# Side-chain swaps in a nanobody against an antirestriction protein

The starting design is a nanobody that sits against a mostly helical surface of a putative antirestriction protein from Enterobacterales. Structures and outcomes here are all computed, with each swap's effect inferred from a predicted interface rather than measured.

Target sequence: MNTQTPAAFHVDRYVKMRFLPMLFSHDYVRAEHNVFLYASRFLSGYDGCEWEFIVLKKGGGFMQPCAAEWHFVSPDNGADLALSAEAAGLVITALVLNHRSWMYDRHDEPELCEHYCQRFRQLLAYAETHCEAAAIFRALD

Starting nanobody, numbered sequentially along the chain: QVQLQESGGGLVQPGGSLRLSCAASGSLDNILEVGWYRQPPGKQREWVATILRSGSIKYADSVKGRFAISRDNAKNTVYLQMNDLKPEDTAVYYCNAMTEGRVSWGQGTQVTVSS

Computed backbone of the complex, before any changes:
Amino acid sequence: MNTQTPAAFHVDRYVKMRFLPMLFSHDYVRAEHNVFLYASRFLSGYDGCEWEFIVLKKGGGFMQPCAAEWHFVSPDNGADLALSAEAAGLVITALVLNHRSWMYDRHDEPELCEHYCQRFRQLLAYAETHCEAAAIFRALD
Amino acid sequence: QVQLQESGGGLVQPGGSLRLSCAASGSLDNILEVGWYRQPPGKQREWVATILRSGSIKYADSVKGRFAISRDNAKNTVYLQMNDLKPEDTAVYYCNAMTEGRVSWGQGTQVTVSS
């Protein structure tokens, strides 16, 4: 019997101004833009939307697109998946965190690289217990 | 996809030491970070230590001063030296590797600290 699942919770709008720096550090404006670009690339029919900010009880968080379901399509790994808003948000945020981790490593920014790696690890730990874990990890394969 | 194989687990008395190895199938230069995790009996897997490609190292508070992570690029292997072992360190130990767009996990190695 699994009685322990990492908690995730929606933050109110007064906390949103602190959410982006918590997740993406000081360059959060560009990181947020990466989220929108990755959504446009991988979520079929994405044409902009309001995003929700989800904080994880054990640290970190993710951004979640507004619609109830999304069709994730990636030619990179052949994924073609239906995802809930939460699962789509987990995947898109994880991809951005991973991309930017490598970017900071390549630009010799080790503190920023470590920050993004930590946020990625926290996100994957939450995703391991998610009801859509199989689809989420297929998307990230 | 990088393949990872842990080794070095076993039974050890409290206060003892073990060195775990995480052997990668390819160059560590293509892995952004290697992490050690552990799953104690009946609990969720928890982070222990990480070494980045840059050489930057981080530890969980519970193991600082007792565990040391290191790597040997020539052997494509990351190590976890565990000293002053305690019964609460009993767990299956896993390594993982973050590459571009992907994460790979090893199969795990059992560490048991008991008399």

In CDR1, Leu32 nestles among target Ser101, Trp102, Asp105, Cys113 and Cys117. CDR3 hydrogen-bonds to target Asn98 and reaches Phe120 and the terminal Asp141. Nanobody Glu33, Arg45, Arg53 and Glu100 form salt bridges with target Arg121, Glu128, Asp105 and Arg106, respectively.

Every swap is on the nanobody, and each candidate is built on the baseline, the best design so far.

## Thr99 to Ser

Compared with the baseline, this candidate is predicted to bind worse. In CDR3, the Thr99 backbone hydrogen-bonds to target Asn98 and Trp102, while serine only grazes them. Losing the methyl group may let the loop shift.

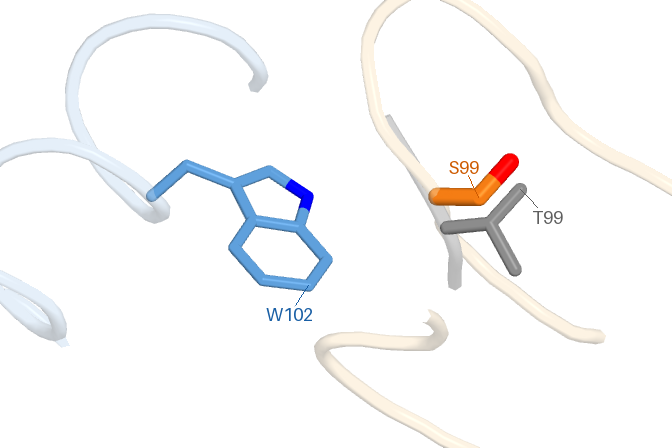
Thr99 to Ser beside target Trp102, with the old side chain gray, the new one orange and target residues blue. Throughout, dashed lines are the polar contacts of just the one model drawn; a bond that most other predictions lack is treated as absent in the text.

## Leu32 to Val and Leu52 to Val

The thing to know about this pair is that it weakens the predicted interaction. Val32 keeps target Ser101 and Trp102 but loses Asp105, Cys113 and Cys117, while Val52 in CDR2 still touches Cys117. Nanobody Glu100 also loses its salt bridge. The shorter reach at 32 is a plausible cause, though the swaps aren't separated.

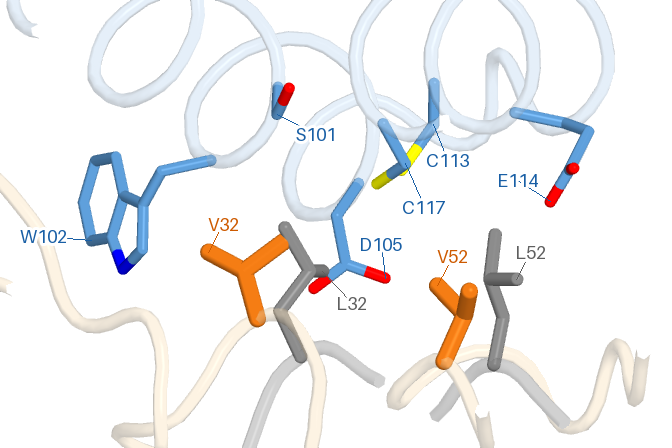
Leu32 to Val and Leu52 to Val near target Trp102 and Cys117.

## Glu33 to Phe and Ser54 to Tyr

Under these swaps, the modelled interface becomes stronger. Position 33 trades its salt bridge with target Arg121 for packing against Cys117 and Phe120. In CDR2, Ser54 hardly reaches target Asp105, whereas tyrosine hydrogen-bonds to it and rests against Pro110. Both rings probably bury more surface, but neither can be credited alone. Both join the baseline.

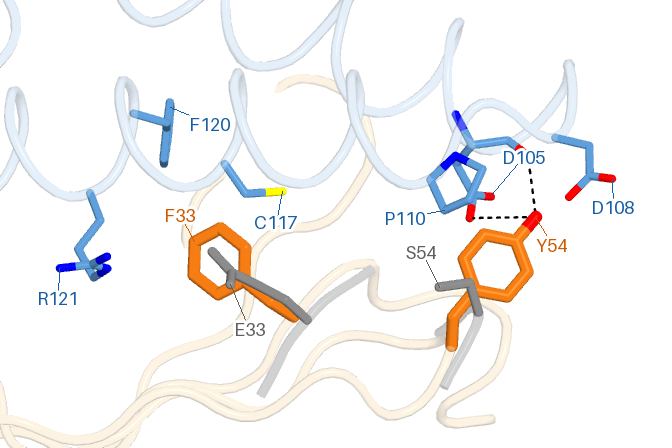
Glu33 to Phe and Ser54 to Tyr near target Asp105, Pro110, Phe120 and Arg121.

## Val103 to Ile

Against the new baseline, predicted binding comes out better. Both CDR3 residues pack against target Phe120 and Leu124 and share a backbone hydrogen bond with Leu140, while nanobody Ser56 and Lys58 lose polar contacts with target Glu114. The contacts don't explain the gain, though the extra carbon may fill this greasy patch better. Ile103 is carried forward.

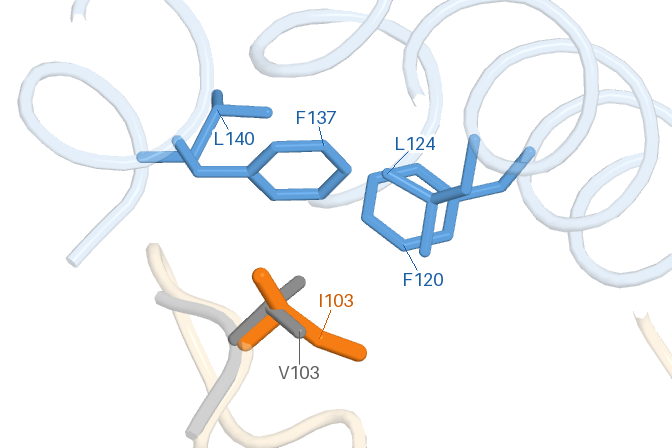
Val103 to Ile among target Phe120, Leu124, Phe137 and Leu140.

## Thr50 to Ile and Glu100 to Arg

This pair is expected to weaken the interaction sharply, and no reliable binding pose emerges. Thr50 in CDR2 only brushes target Arg121, but Glu100 lies against target Trp102 and pairs with Arg106. Reversing that charge could turn attraction into repulsion, although Ile50 may contribute too.

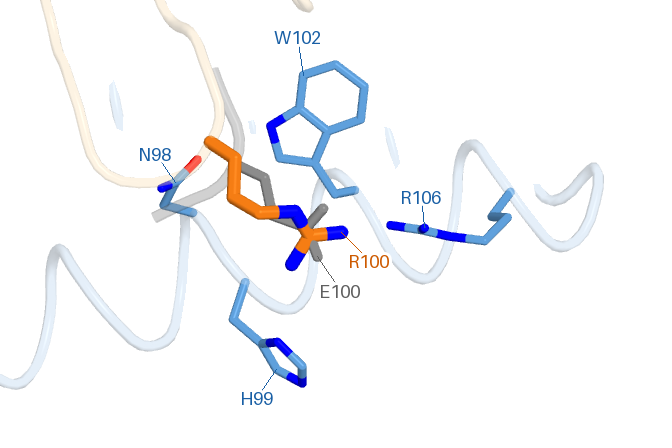
Glu100 to Arg near target Trp102 and Arg106.

## Ile31 to Tyr and Leu32 to Met

With these CDR1 swaps, the predicted interface becomes much weaker. Tyr31, like isoleucine, scarcely meets target Trp102, and Met32 keeps leucine's partners. Nanobody Phe33 loses target Cys117, but the contacts don't account for so large a drop.

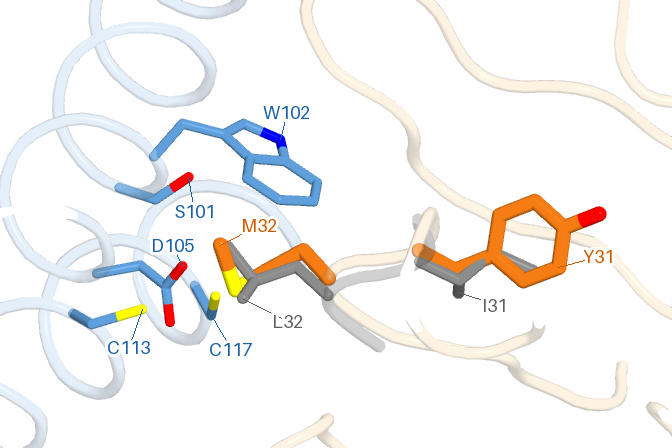
Ile31 to Tyr and Leu32 to Met near target Trp102 and Cys117.

## Asp29 to Glu and Tyr54 to Ile

Set beside the baseline, this candidate is predicted to bind far worse and has no convincing placement. Asp29 in CDR1 is marginal to target Trp102, whereas Tyr54 hydrogen-bonds to target Asp105 and covers Pro110 and Cys113. Isoleucine has neither ring nor hydroxyl, making it the likelier, though unproven, cause.

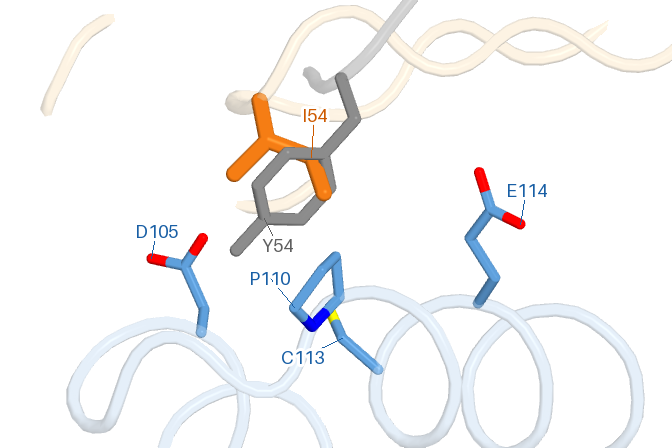
Tyr54 to Ile near target Asp105, Pro110 and Cys113.

## Thr99 to Leu

The point about this swap is that it leaves the predicted interaction about the same. The backbone keeps its hydrogen bond to target Asn98 and regains one to Trp102, and nanobody Tyr54 and Ser56 each gain a hydrogen bond. Threonine's hydroxyl seems dispensable, and given the serine result, some nonpolar bulk may be what matters. The baseline keeps Thr99.

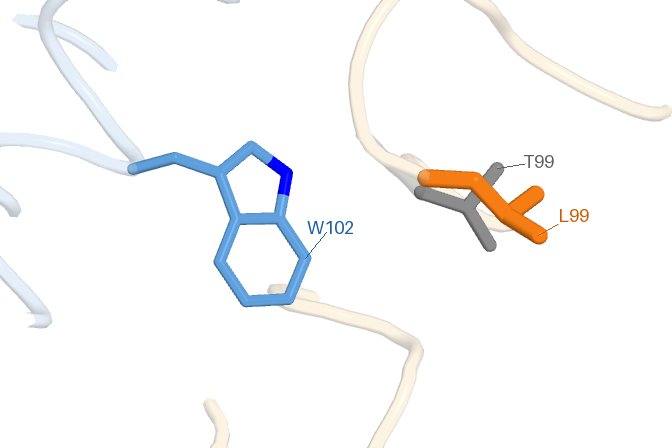
Thr99 to Leu beside target Trp102.

## Leu32 to Phe and Leu52 to Ser

Under this pair, the modelled interface becomes far weaker, with no dependable pose. A rigid ring may crowd Leu32's pocket, while serine probably cannot replace Leu52's packing against target Glu114 and Cys117. This candidate can't distinguish the two effects.

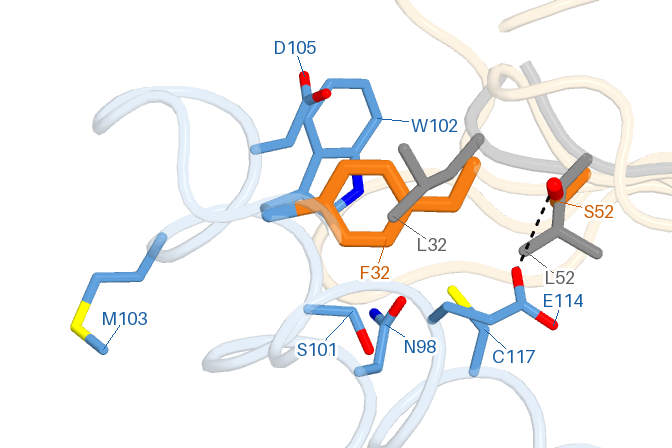
Leu32 to Phe and Leu52 to Ser near target Trp102, Glu114 and Cys117.

## Gly101 to Tyr

Relative to the baseline, predicted binding is much worse, and the complex is left uncertain. Gly101 in CDR3 hydrogen-bonds to target Asn98 through its backbone. That close approach may leave no room for a ring, or need a backbone shape that favors glycine.

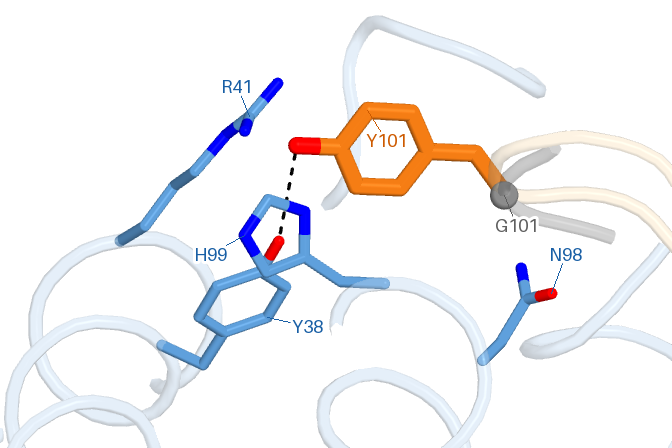
Gly101 to Tyr near target Tyr38, Arg41, Asn98 and His99.

## Gly101 to Phe

This swap greatly weakens the predicted interaction, again without a trustworthy pose. Phenylalanine lacks tyrosine's hydroxyl, so the shared problem beside target Asn98 is probably bulk or lost backbone freedom.

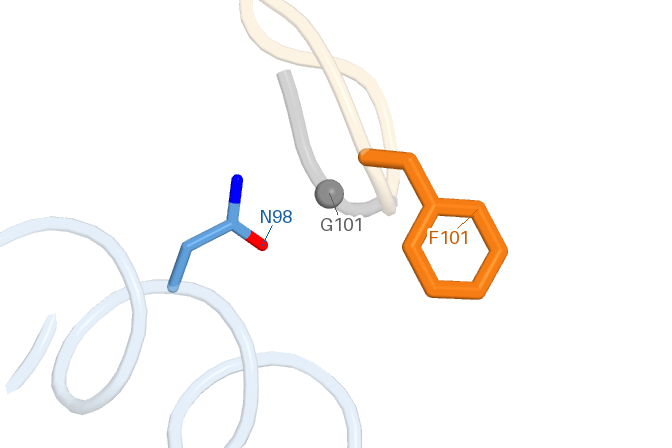
Gly101 to Phe beside target Asn98.

## Leu32 to Phe

With this swap alone, the interface is expected to become far weaker, and no credible pose is found. Phe32 therefore suffices for a large loss even with Leu52 intact. The pocket between target Trp102 and Cys117 apparently suits the ring poorly.

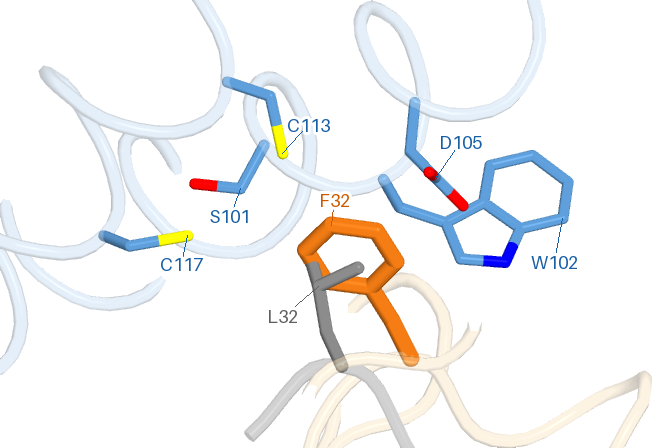
Leu32 to Phe among target Ser101, Trp102, Asp105, Cys113 and Cys117.

## Thr99 to Ile and Ile103 to Ser

Judged against the baseline, this candidate is predicted to bind far worse, with its placement unresolved. Serine removes the hydrophobic side chain that meets target Phe120 and Leu124. Since leucine is tolerated at 99, Ser103 is the stronger suspect, but Ile99 could also disturb the backbone bond to target Asn98.

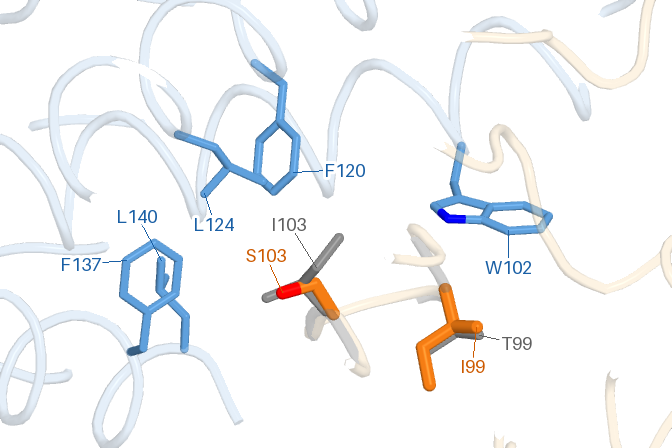
Thr99 to Ile and Ile103 to Ser near target Trp102, Phe120 and Leu124.

## Leu32 to Ile

What matters about this swap is that it weakens the predicted interaction severely. Isoleucine keeps target Trp102, Asp105 and Cys113 but loses Ser101 and Cys117, and new contacts from nanobody Ser56, Arg102 and Ile103 don't compensate. The two side chains are isomers, so the pocket appears to select for shape.

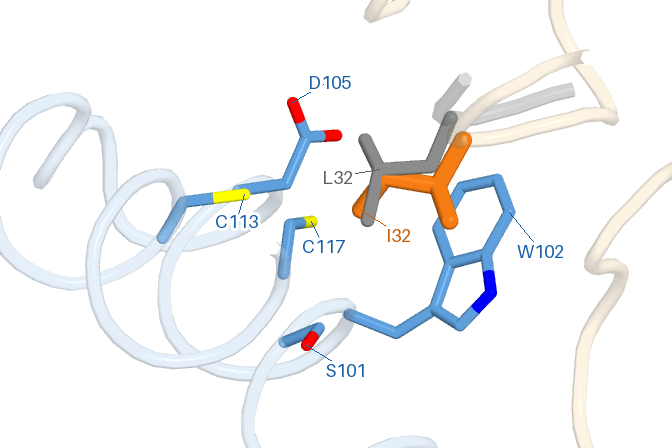
Leu32 to Ile among target Ser101, Trp102, Asp105, Cys113 and Cys117.

## Leu32 to Trp and Tyr54 to Arg

Under these swaps, the modelled interface becomes much weaker. Trp32 hydrogen-bonds to target Ser101 but loses Cys113 and Cys117. Arg54 forms salt bridges with target Asp105 and Asp108 but gives up packing on Pro110 and Cys113. Nanobody Phe33 also loses target Phe120, and Glu100 loses its salt bridge. The new polar contacts apparently cannot repay these losses.

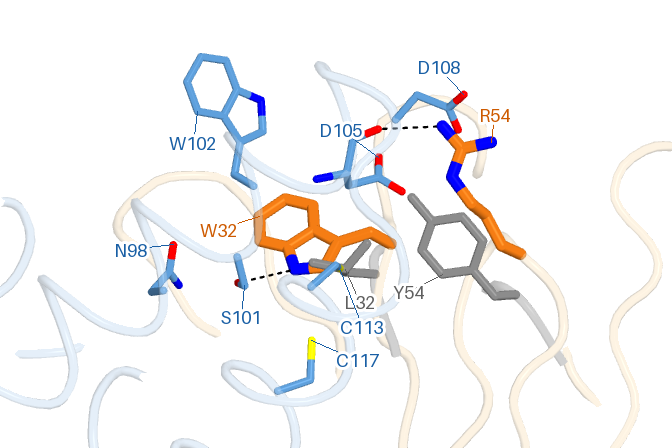
Leu32 to Trp and Tyr54 to Arg near target Ser101, Asp105, Asp108 and Cys113.

## Arg102 to His

Compared with the baseline, this candidate is predicted to bind better. Arg102 in CDR3 simply lies against target Asp141, while histidine keeps that contact and hydrogen-bonds to its backbone. Nanobody Gln1 gains similar contacts there, and Ser56 regains its bond to target Glu114. The compact ring may fit the target's chain end more neatly. His102 is kept.

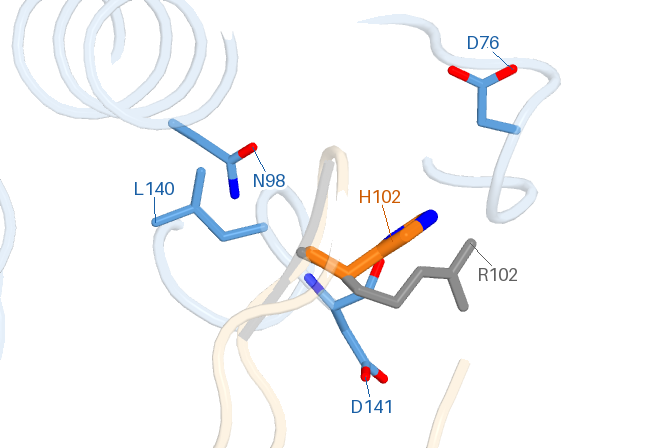
Arg102 to His near target Leu140 and Asp141.

## The resulting design

The best design carries Glu33 to Phe, Ser54 to Tyr, Arg102 to His and Val103 to Ile. It is predicted to bind far better than the start, with a confidently modelled interface.

Final sequence: QVQLQESGGGLVQPGGSLRLSCAASGSLDNILFVGWYRQPPGKQREWVATILRYGSIKYADSVKGRFAISRDNAKNTVYLQMNDLKPEDTAVYYCNAMTEGHISWGQGTQVTVSS

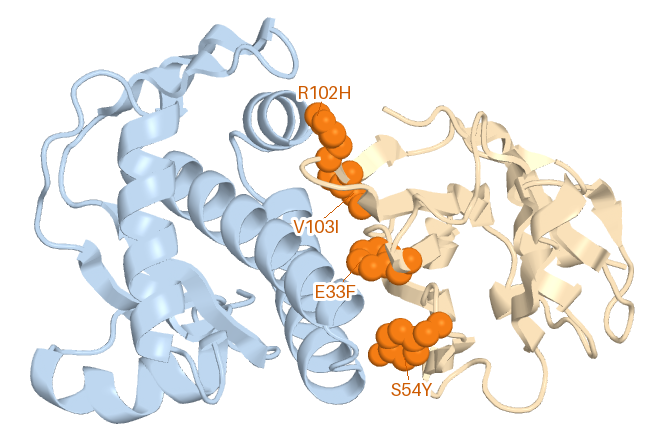
The final complex, with the target pale blue, the nanobody pale orange and side chains that differ from the start as orange spheres.

## What this target wants from a binder

The predictions favor leucine at nanobody position 32, in the pocket between target Trp102 and Cys117. Every candidate replacing it fares worse, including phenylalanine and isoleucine on their own. Nearby they favor, as a pair, Phe33 against target Cys117 and Phe120 and Tyr54 against target Pro110 and Cys113.

In CDR3, they favor threonine or leucine at 99 and glycine at 101, whose backbones bond to target Asn98. His102 suits target Asp141, and Ile103 suits the hydrophobic patch of target Phe120, Leu124 and Leu140. The final model also holds salt bridges from nanobody Arg45, Arg53, Lys58 and Glu100 to target Glu128, Asp105, Glu114 and Arg106, respectively.

The predictions argue against aromatic rings at 32 or 101 and serine at 99. On weaker evidence from paired swaps, they also discourage a positive charge at 100, a small polar residue at 103, and trading Tyr54's packing for salt bridges.